The binder covers an exposed strand and its flanking loops on the target, an IclR family pca regulon transcriptional regulator from Rhodobacterales. This surface offers backbone hydrogen bonds beside nonpolar side chains. All structures and binding effects here are computed, not measured.

Target sequence: MATPLNGSLIKAFEILDLFSEQQPQKTAADVAQALDMSASTAHRFLVTLEEVGAVVQVRRGAYSLGHHIERLGRIAERTNPLATAVQPVITQISSRLNESVMAGQLTREGVVCIATAIAPRPISVNIQVGRLLDLHLSAQGKLWLAHMEPEARDARIKDLIRAGKMTDAYGQTLYREIDVAWRDGFACNRGESEPDIGAVAVPVFDGAGVMRMTLSAFGMASRFTADHEAQIAARLREAAQEVSNAIPG

Starting minibinder: MKPSPERIILNPPGNEPLHVGDYVRGASPEDRRRIFAGLAEIALHDERDPEAIARVQALLREAAARARRR

This is the structural model for those sequences.
Amino acid sequence: MATPLNGSLIKAFEILDLFSEQQPQKTAADVAQALDMSASTAHRFLVTLEEVGAVVQVRRGAYSLGHHIERLGRIAERTNPLATAVQPVITQISSRLNESVMAGQLTREGVVCIATAIAPRPISVNIQVGRLLDLHLSAQGKLWLAHMEPEARDARIKDLIRAGKMTDAYGQTLYREIDVAWRDGFACNRGESEPDIGAVAVPVFDGAGVMRMTLSAFGMASRFTADHEAQIAARLREAAQEVSNAIPG
Amino acid sequence: MKPSPERIILNPPGNEPLHVGDYVRGASPEDRRRIFAGLAEIALHDERDPEAIARVQALLREAAARARRR
């Protein structure tokens, strides 16, 4: 029998995931409504999370993420060997392409930016380490879905539909785009996110053939013609090989 | 990160970066449309038109000034 998961721990992290830059404060009522639990249960979780420093009360009944989360996040960032290995390579390729480049890593919530290099263009995109990209709307996310085990991929897509993050019809389109990304070895933004911003992404595999990260160039969509996208993908694949040679494993 | 027009940075030559999100957050819908149309114009000219860049700078400043007067 597989080891049963701790439901309270899972629920605690679901509560933490409700906090965002747009909504940095939550009440027990907000939690109860969002996660379909009683107000008393939500309150008990928040009090417990406050006790361990994961949230802090900023006014009566309203909580924000606490310093314990901030500290653990800084440790995770500073000790990520993939970010350390990738940074010099993306700095070099960003300079050669004159396009901003990021490295992304798969998480439960989507693709997280672990490193960036920003090109000095008149228009640039604000890319920050720690930013999340949607799994279903980003070029990087499509590559991760393309390289997942089929059961895990299907579960992720099903969860996104159930959460209302995409329609069934978009799911069918996504499956086709996943097939194209697998075939081509790169993925592009197809206008399902921001129409003014284009992106091209490639996967990075370790020596065992396991996908460890994605590299993505971002810029103004008008610069990302099909020919430019193919040229960017070729250069990013060269960079991905350099990263592959530098990462542990 | 989710792509957003508000995450766009304008980097005028010889000047400090302008974070477009700071200007559009308080702007009227008409000012928002003008700003994003100007950004699209820069993109159409492959970022080589300094007058297009200057027009967006002016639009950002005018939107901020109108927001302050309200």

Initially, binder R7, I9 and N11 pair with the backbone of target N126, S124 and P122, while binder L39 and I42 rest against target I123. Mutations are always in the 70-residue binder, and residues numbered above 70 are the target's. Each round is compared with the working design, the best so far.

Problem: Does P3Y+I9L+N11G help or hurt predicted binding?

Solution: It hurts. The variant cannot be placed reliably on the target, so its contacts are unknown. Glycine cannot make N11's side-chain hydrogen bonds to R121 and S124, a plausible cost, but any of the mutations could contribute. The start remains the working design.

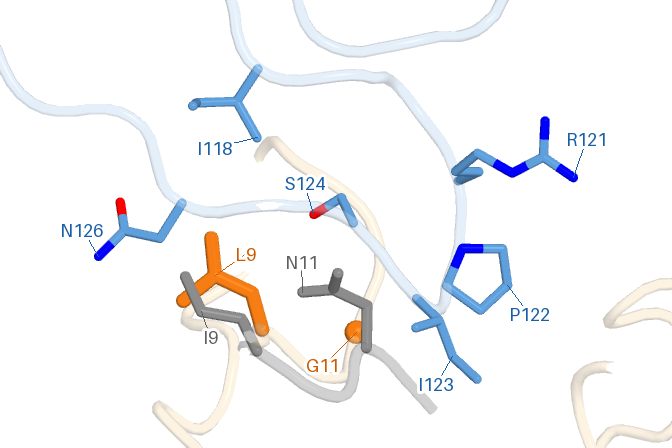
I9L and N11G near target R121, P122, S124 and N126, with old side chains gray, new ones orange and target residues blue. Only one of the repeated predictions is pictured each time, with dashes for its possible hydrogen bonds; the description keeps to bonds found in a majority of the models.

Problem: How would R48P change the binder's engagement with the target?

Solution: It greatly strengthens predicted engagement. Loop residue R48 has no lasting contact, whereas proline lies against P122. The binder shifts, bringing I8 against M220 and F36 against D196 while giving up the E47 salt bridge to R121. Proline probably stiffens the loop and supplies a matching nonpolar surface. R48P is kept.

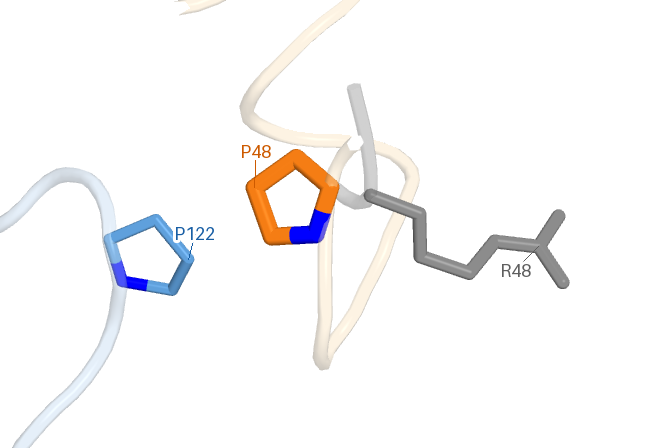
R48P beside target P122.

Problem: Tighter or looser binding after R7Y+I8V+F36K?

Solution: Much looser, as modelled. Tyrosine 7 hydrogen-bonds to R131 but forfeits arginine's salt bridge to E194. Strand residue 8 moves from M220 to I123, and helix residue 36 leaves D196. The pose shifts, and N11 loses its bond to S124. No single mutation can be blamed, and all are dropped.

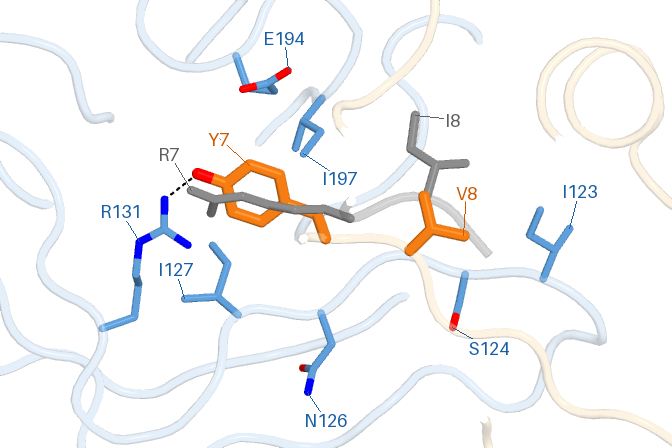
R7Y and I8V with target I123, N126, R131 and E194.

Problem: State how L39I alters the interaction between binder and target.

Solution: The predicted interaction is diminished. Either side chain meets I123 from the helix, but F36 loses D196 and A43 loses its backbone hydrogen bond to R121. Branching nearer the backbone may nudge the helix. Leucine stays.

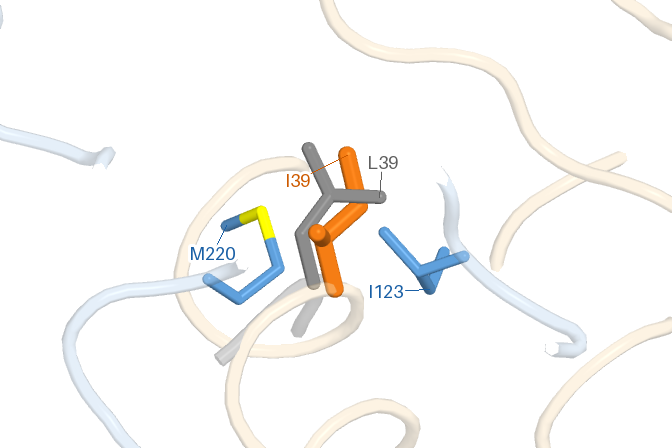
L39I beside target I123 and M220.

Problem: True or false: I9V would boost the binder's affinity for the target.

Solution: False; predicted affinity stays about level. Valine loses side-chain contact with N126 but preserves the strand's backbone bond to S124, which seems to matter more. The working design is unchanged.

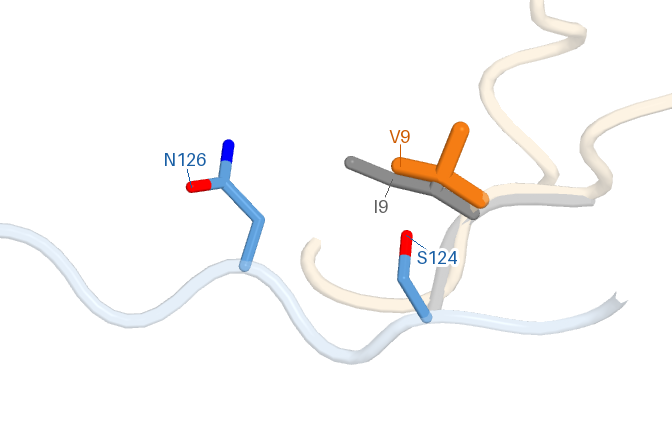
I9V beside target S124 and N126.

Problem: Does R7L+I9V+L39I help or hurt?

Solution: It helps predicted binding. Leucine 7 gives up the E194 salt bridge but lies against R131 without bringing a like charge near it. V9 keeps the strand contacts, and I39 reaches M220 as well as I123. Since I9V alone is neutral and L39I alone hurts, R7L is the likely driver, though the mutations may cooperate. All three are kept.

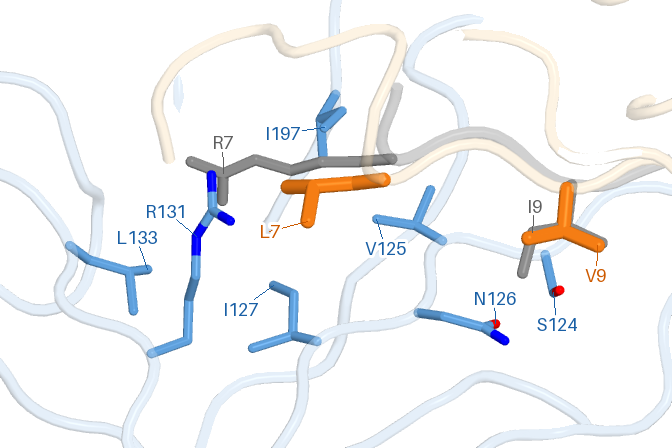
R7L and I9V with target S124, N126, R131 and I197.

Problem: How would P5S change engagement with the target?

Solution: It strengthens engagement in the model. Neither residue holds a target contact from this loop, but neighboring S4 now meets I197. The gain may be indirect, with serine letting the backbone settle differently. P5S joins the working design.

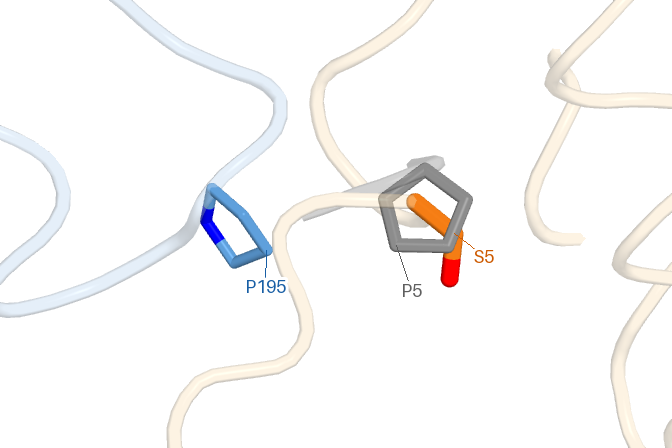
P5S near target P195.

Problem: Tighter or looser binding after L7M?

Solution: Neither, really, by prediction. Methionine keeps leucine's contacts with V125, N126 and R131 and adds I127. The extra reach apparently buys little, and leucine stays.

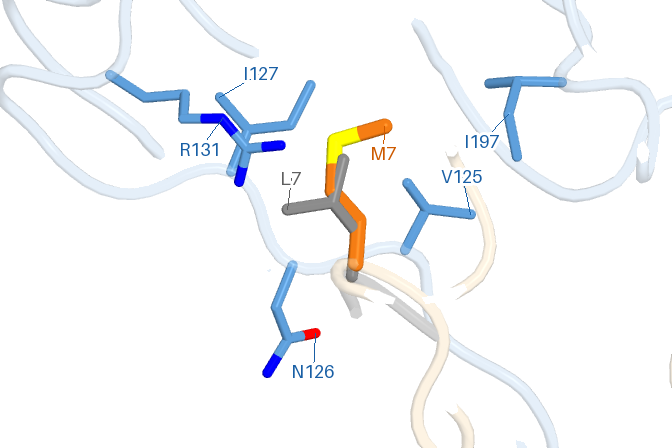
L7M among target V125, N126, I127 and R131.

Problem: State how P3Y+H19N+L44Y alters the interaction.

Solution: The computed interaction is diminished. Helix residue L44 sits against S222, whereas tyrosine only grazes S222 and R223. Loop position 3 loses a faint contact with E194, and position 19 has no steady partner either way. A poorer fit at 44 is plausible but not isolated. None is kept.

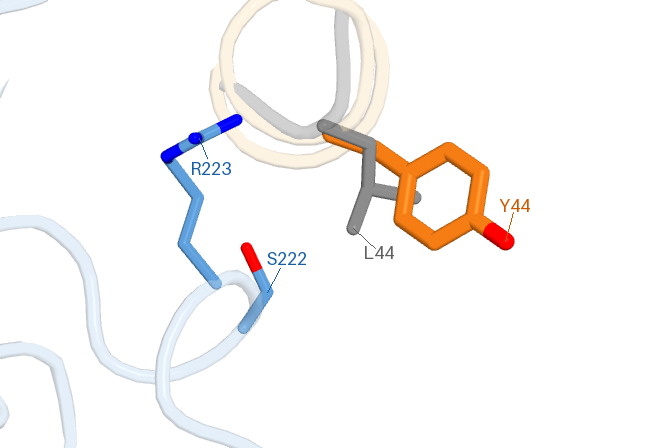
L44Y beside target S222 and R223.

Problem: True or false: L7T+R25S+L44N would boost affinity.

Solution: False; predicted affinity goes down. Threonine 7 retains the backbone bond to N126 but loses V125 and R131. Asparagine 44 swaps packing for a hydrogen bond to S222, and loop position 25 stays out of contact. Lost nonpolar packing is a likely cause. The set is discarded.

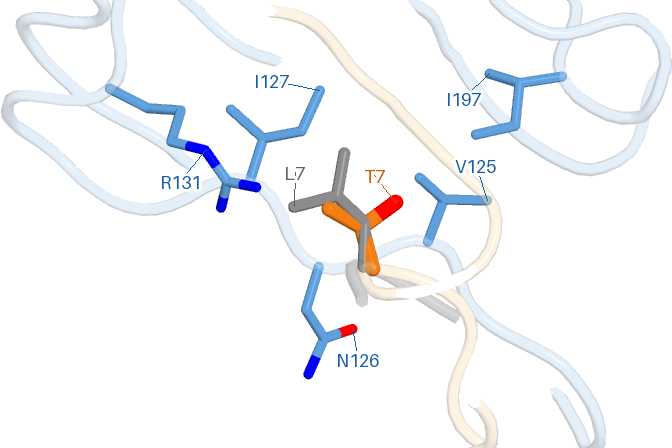
L7T among target V125, N126 and R131.

Problem: Does F36H help or hurt?

Solution: It hurts predicted binding. Phenylalanine now only brushes D196, while histidine rests against it and forms a hydrogen bond. Elsewhere, H45 loses its backbone bond to R121. The new bond may not repay that loss or the cost of shedding water. F36 stays.

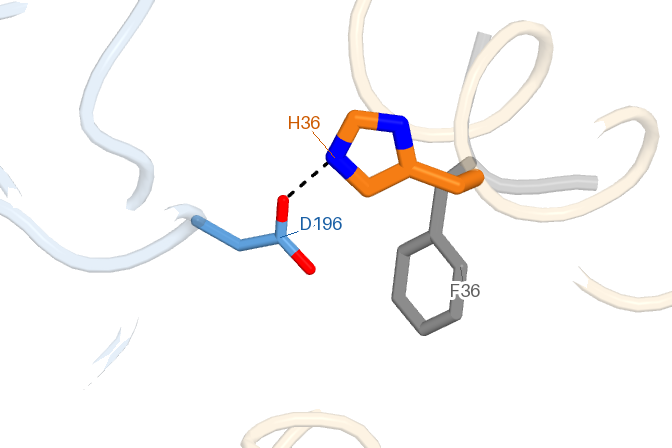
F36H beside target D196.

Problem: How would N11Y change engagement with the target?

Solution: It weakens modelled engagement. Tyrosine retains the backbone pairing and packing with P122, but loses asparagine's hydrogen bonds to S124 and the R121 backbone. A43 also leaves I123. A short amide seems to fit these polar partners where a large ring cannot. N11 stays.

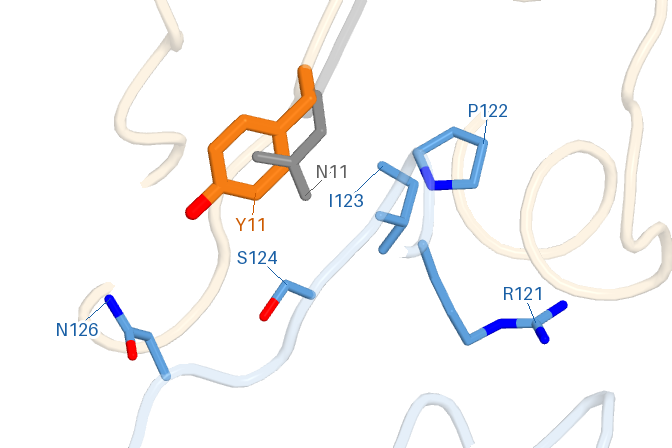
N11Y with target R121, P122 and S124.

Problem: Tighter or looser binding after L7V?

Solution: Neither, in the prediction. Valine gives up R131 but still touches V125 and pairs with N126, suggesting that a smaller nonpolar side chain suffices. The working design keeps leucine.

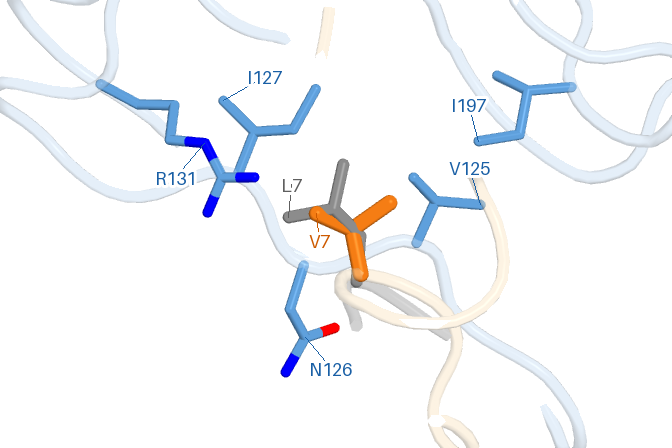
L7V among target V125, N126 and R131.

Problem: State how A43E alters the interaction.

Solution: The predicted interaction is diminished. Glutamate keeps alanine's contacts with I123 and M220 and reaches R223, but the backbone bonds from positions 43 and 45 to R121 disappear. I39 also leaves M220, and L44 leaves S222. A larger, charged residue probably disturbs the close seating of this helix. Alanine stays.

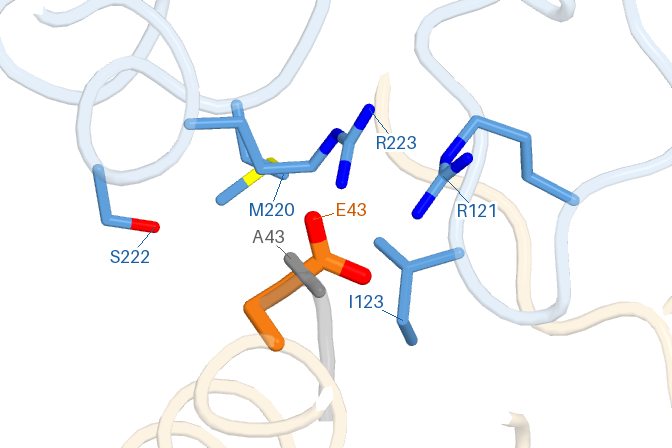
A43E among target R121, I123, M220 and R223.

Problem: True or false: K2R+N11T+I42L would boost affinity.

Solution: False; computed affinity goes down. Loop residue K2 forms a salt bridge with D134 and touches L137, whereas arginine merely skims S193 and E194. Threonine 11 keeps only the backbone bond to P122, and leucine 42 still meets I123. The losses at 2 and 11 are the likelier causes. All are dropped.

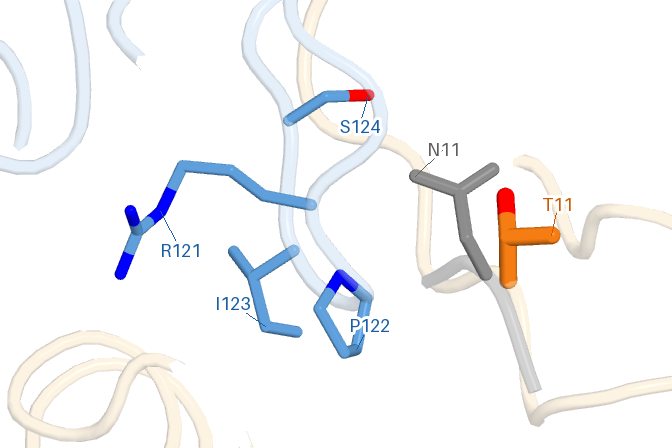
N11T with target R121, P122 and S124.

Problem: Does V9Y help or hurt?

Solution: Neither; predicted binding is about the same. Like valine, tyrosine pairs with the S124 backbone and lies against N126, so this position appears to have room for a ring without rewarding it. Valine stays.

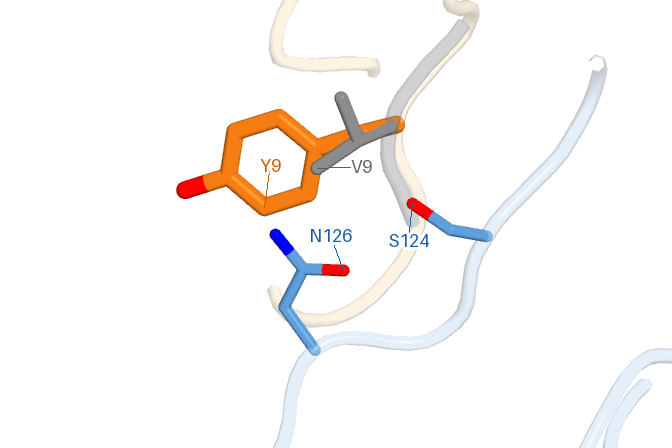
V9Y beside target S124 and N126.

Problem: How would I8Y+N11I+F36Y change engagement with the target?

Solution: It weakens predicted engagement. Tyrosine 8 extends beyond M220 to I123, V125 and I197 and hydrogen-bonds to D196. However, isoleucine 11 lacks asparagine's side-chain bonds, and tyrosine 36 finds no lasting partner. The binder shifts, separating I39 from M220 and A43 from I123. Together these losses seem to outweigh the added contacts, and none of the mutations is kept.

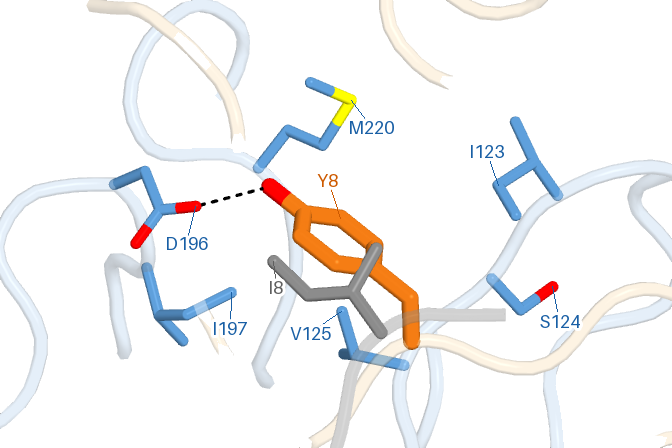
I8Y among target I123, V125, D196, I197 and M220.

Problem: Tighter or looser binding after I39M?

Solution: Neither, really, as modelled. Methionine holds I123 but loses M220, perhaps offset by I42 meeting P122 and a backbone hydrogen bond from S4 to E194. Isoleucine stays.

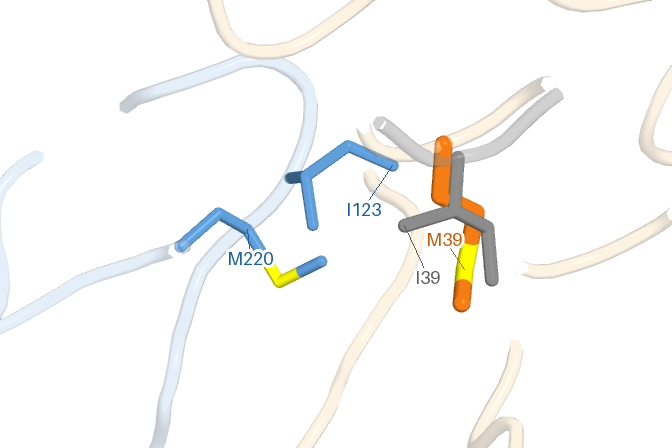
I39M beside target I123 and M220.

The best design overall is the one from round 7, carrying P5S+R7L+I9V+L39I+R48P. It is predicted to bind far better than the start, and its interface is modelled with confidence.

Final sequence: MKPSSELIVLNPPGNEPLHVGDYVRGASPEDRRRIFAGIAEIALHDEPDPEAIARVQALLREAAARARRR

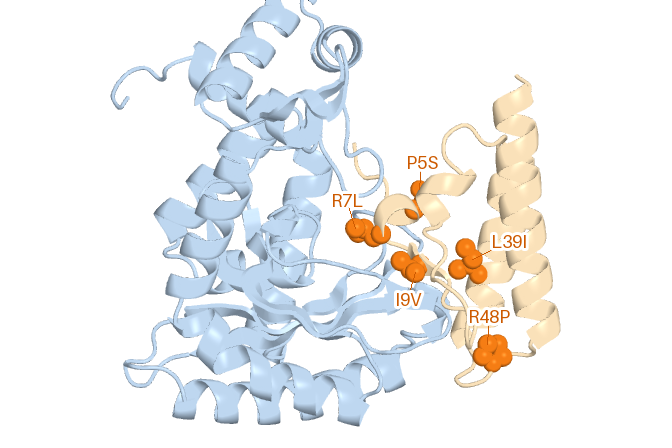
The whole final complex, with the target pale blue, the binder pale orange and side chains that differ from the start as orange spheres.

The predictions favor a binder whose positions 7, 9 and 11 pair with the backbone of target N126, S124 and P122. Position 7 suits an aliphatic side chain beside V125, with leucine, methionine and valine about equal. Position 9 is tolerant, while position 11 does best with asparagine, which also bonds to S124 and R121.

They also favor a nonpolar helix face, formed by binder positions 39, 42 and 43, over target I123 and M220, with a small residue at 43 and I8 assisting from the strand. The best choice at 39 may depend on the rest of the design. Proline at 48, against P122, gives the largest predicted gain, and serine is preferred to proline at 5. At the edges, binder K2 forms a salt bridge with D134 and binder D46 with R121 and R223, though neither is tested alone.

The predictions discourage replacing N11, putting glutamate at 43 or histidine at 36 and, less certainly, placing a positive charge beside R131. Added contacts tend not to pay when they cost existing hydrogen bonds to the target's strand and loop.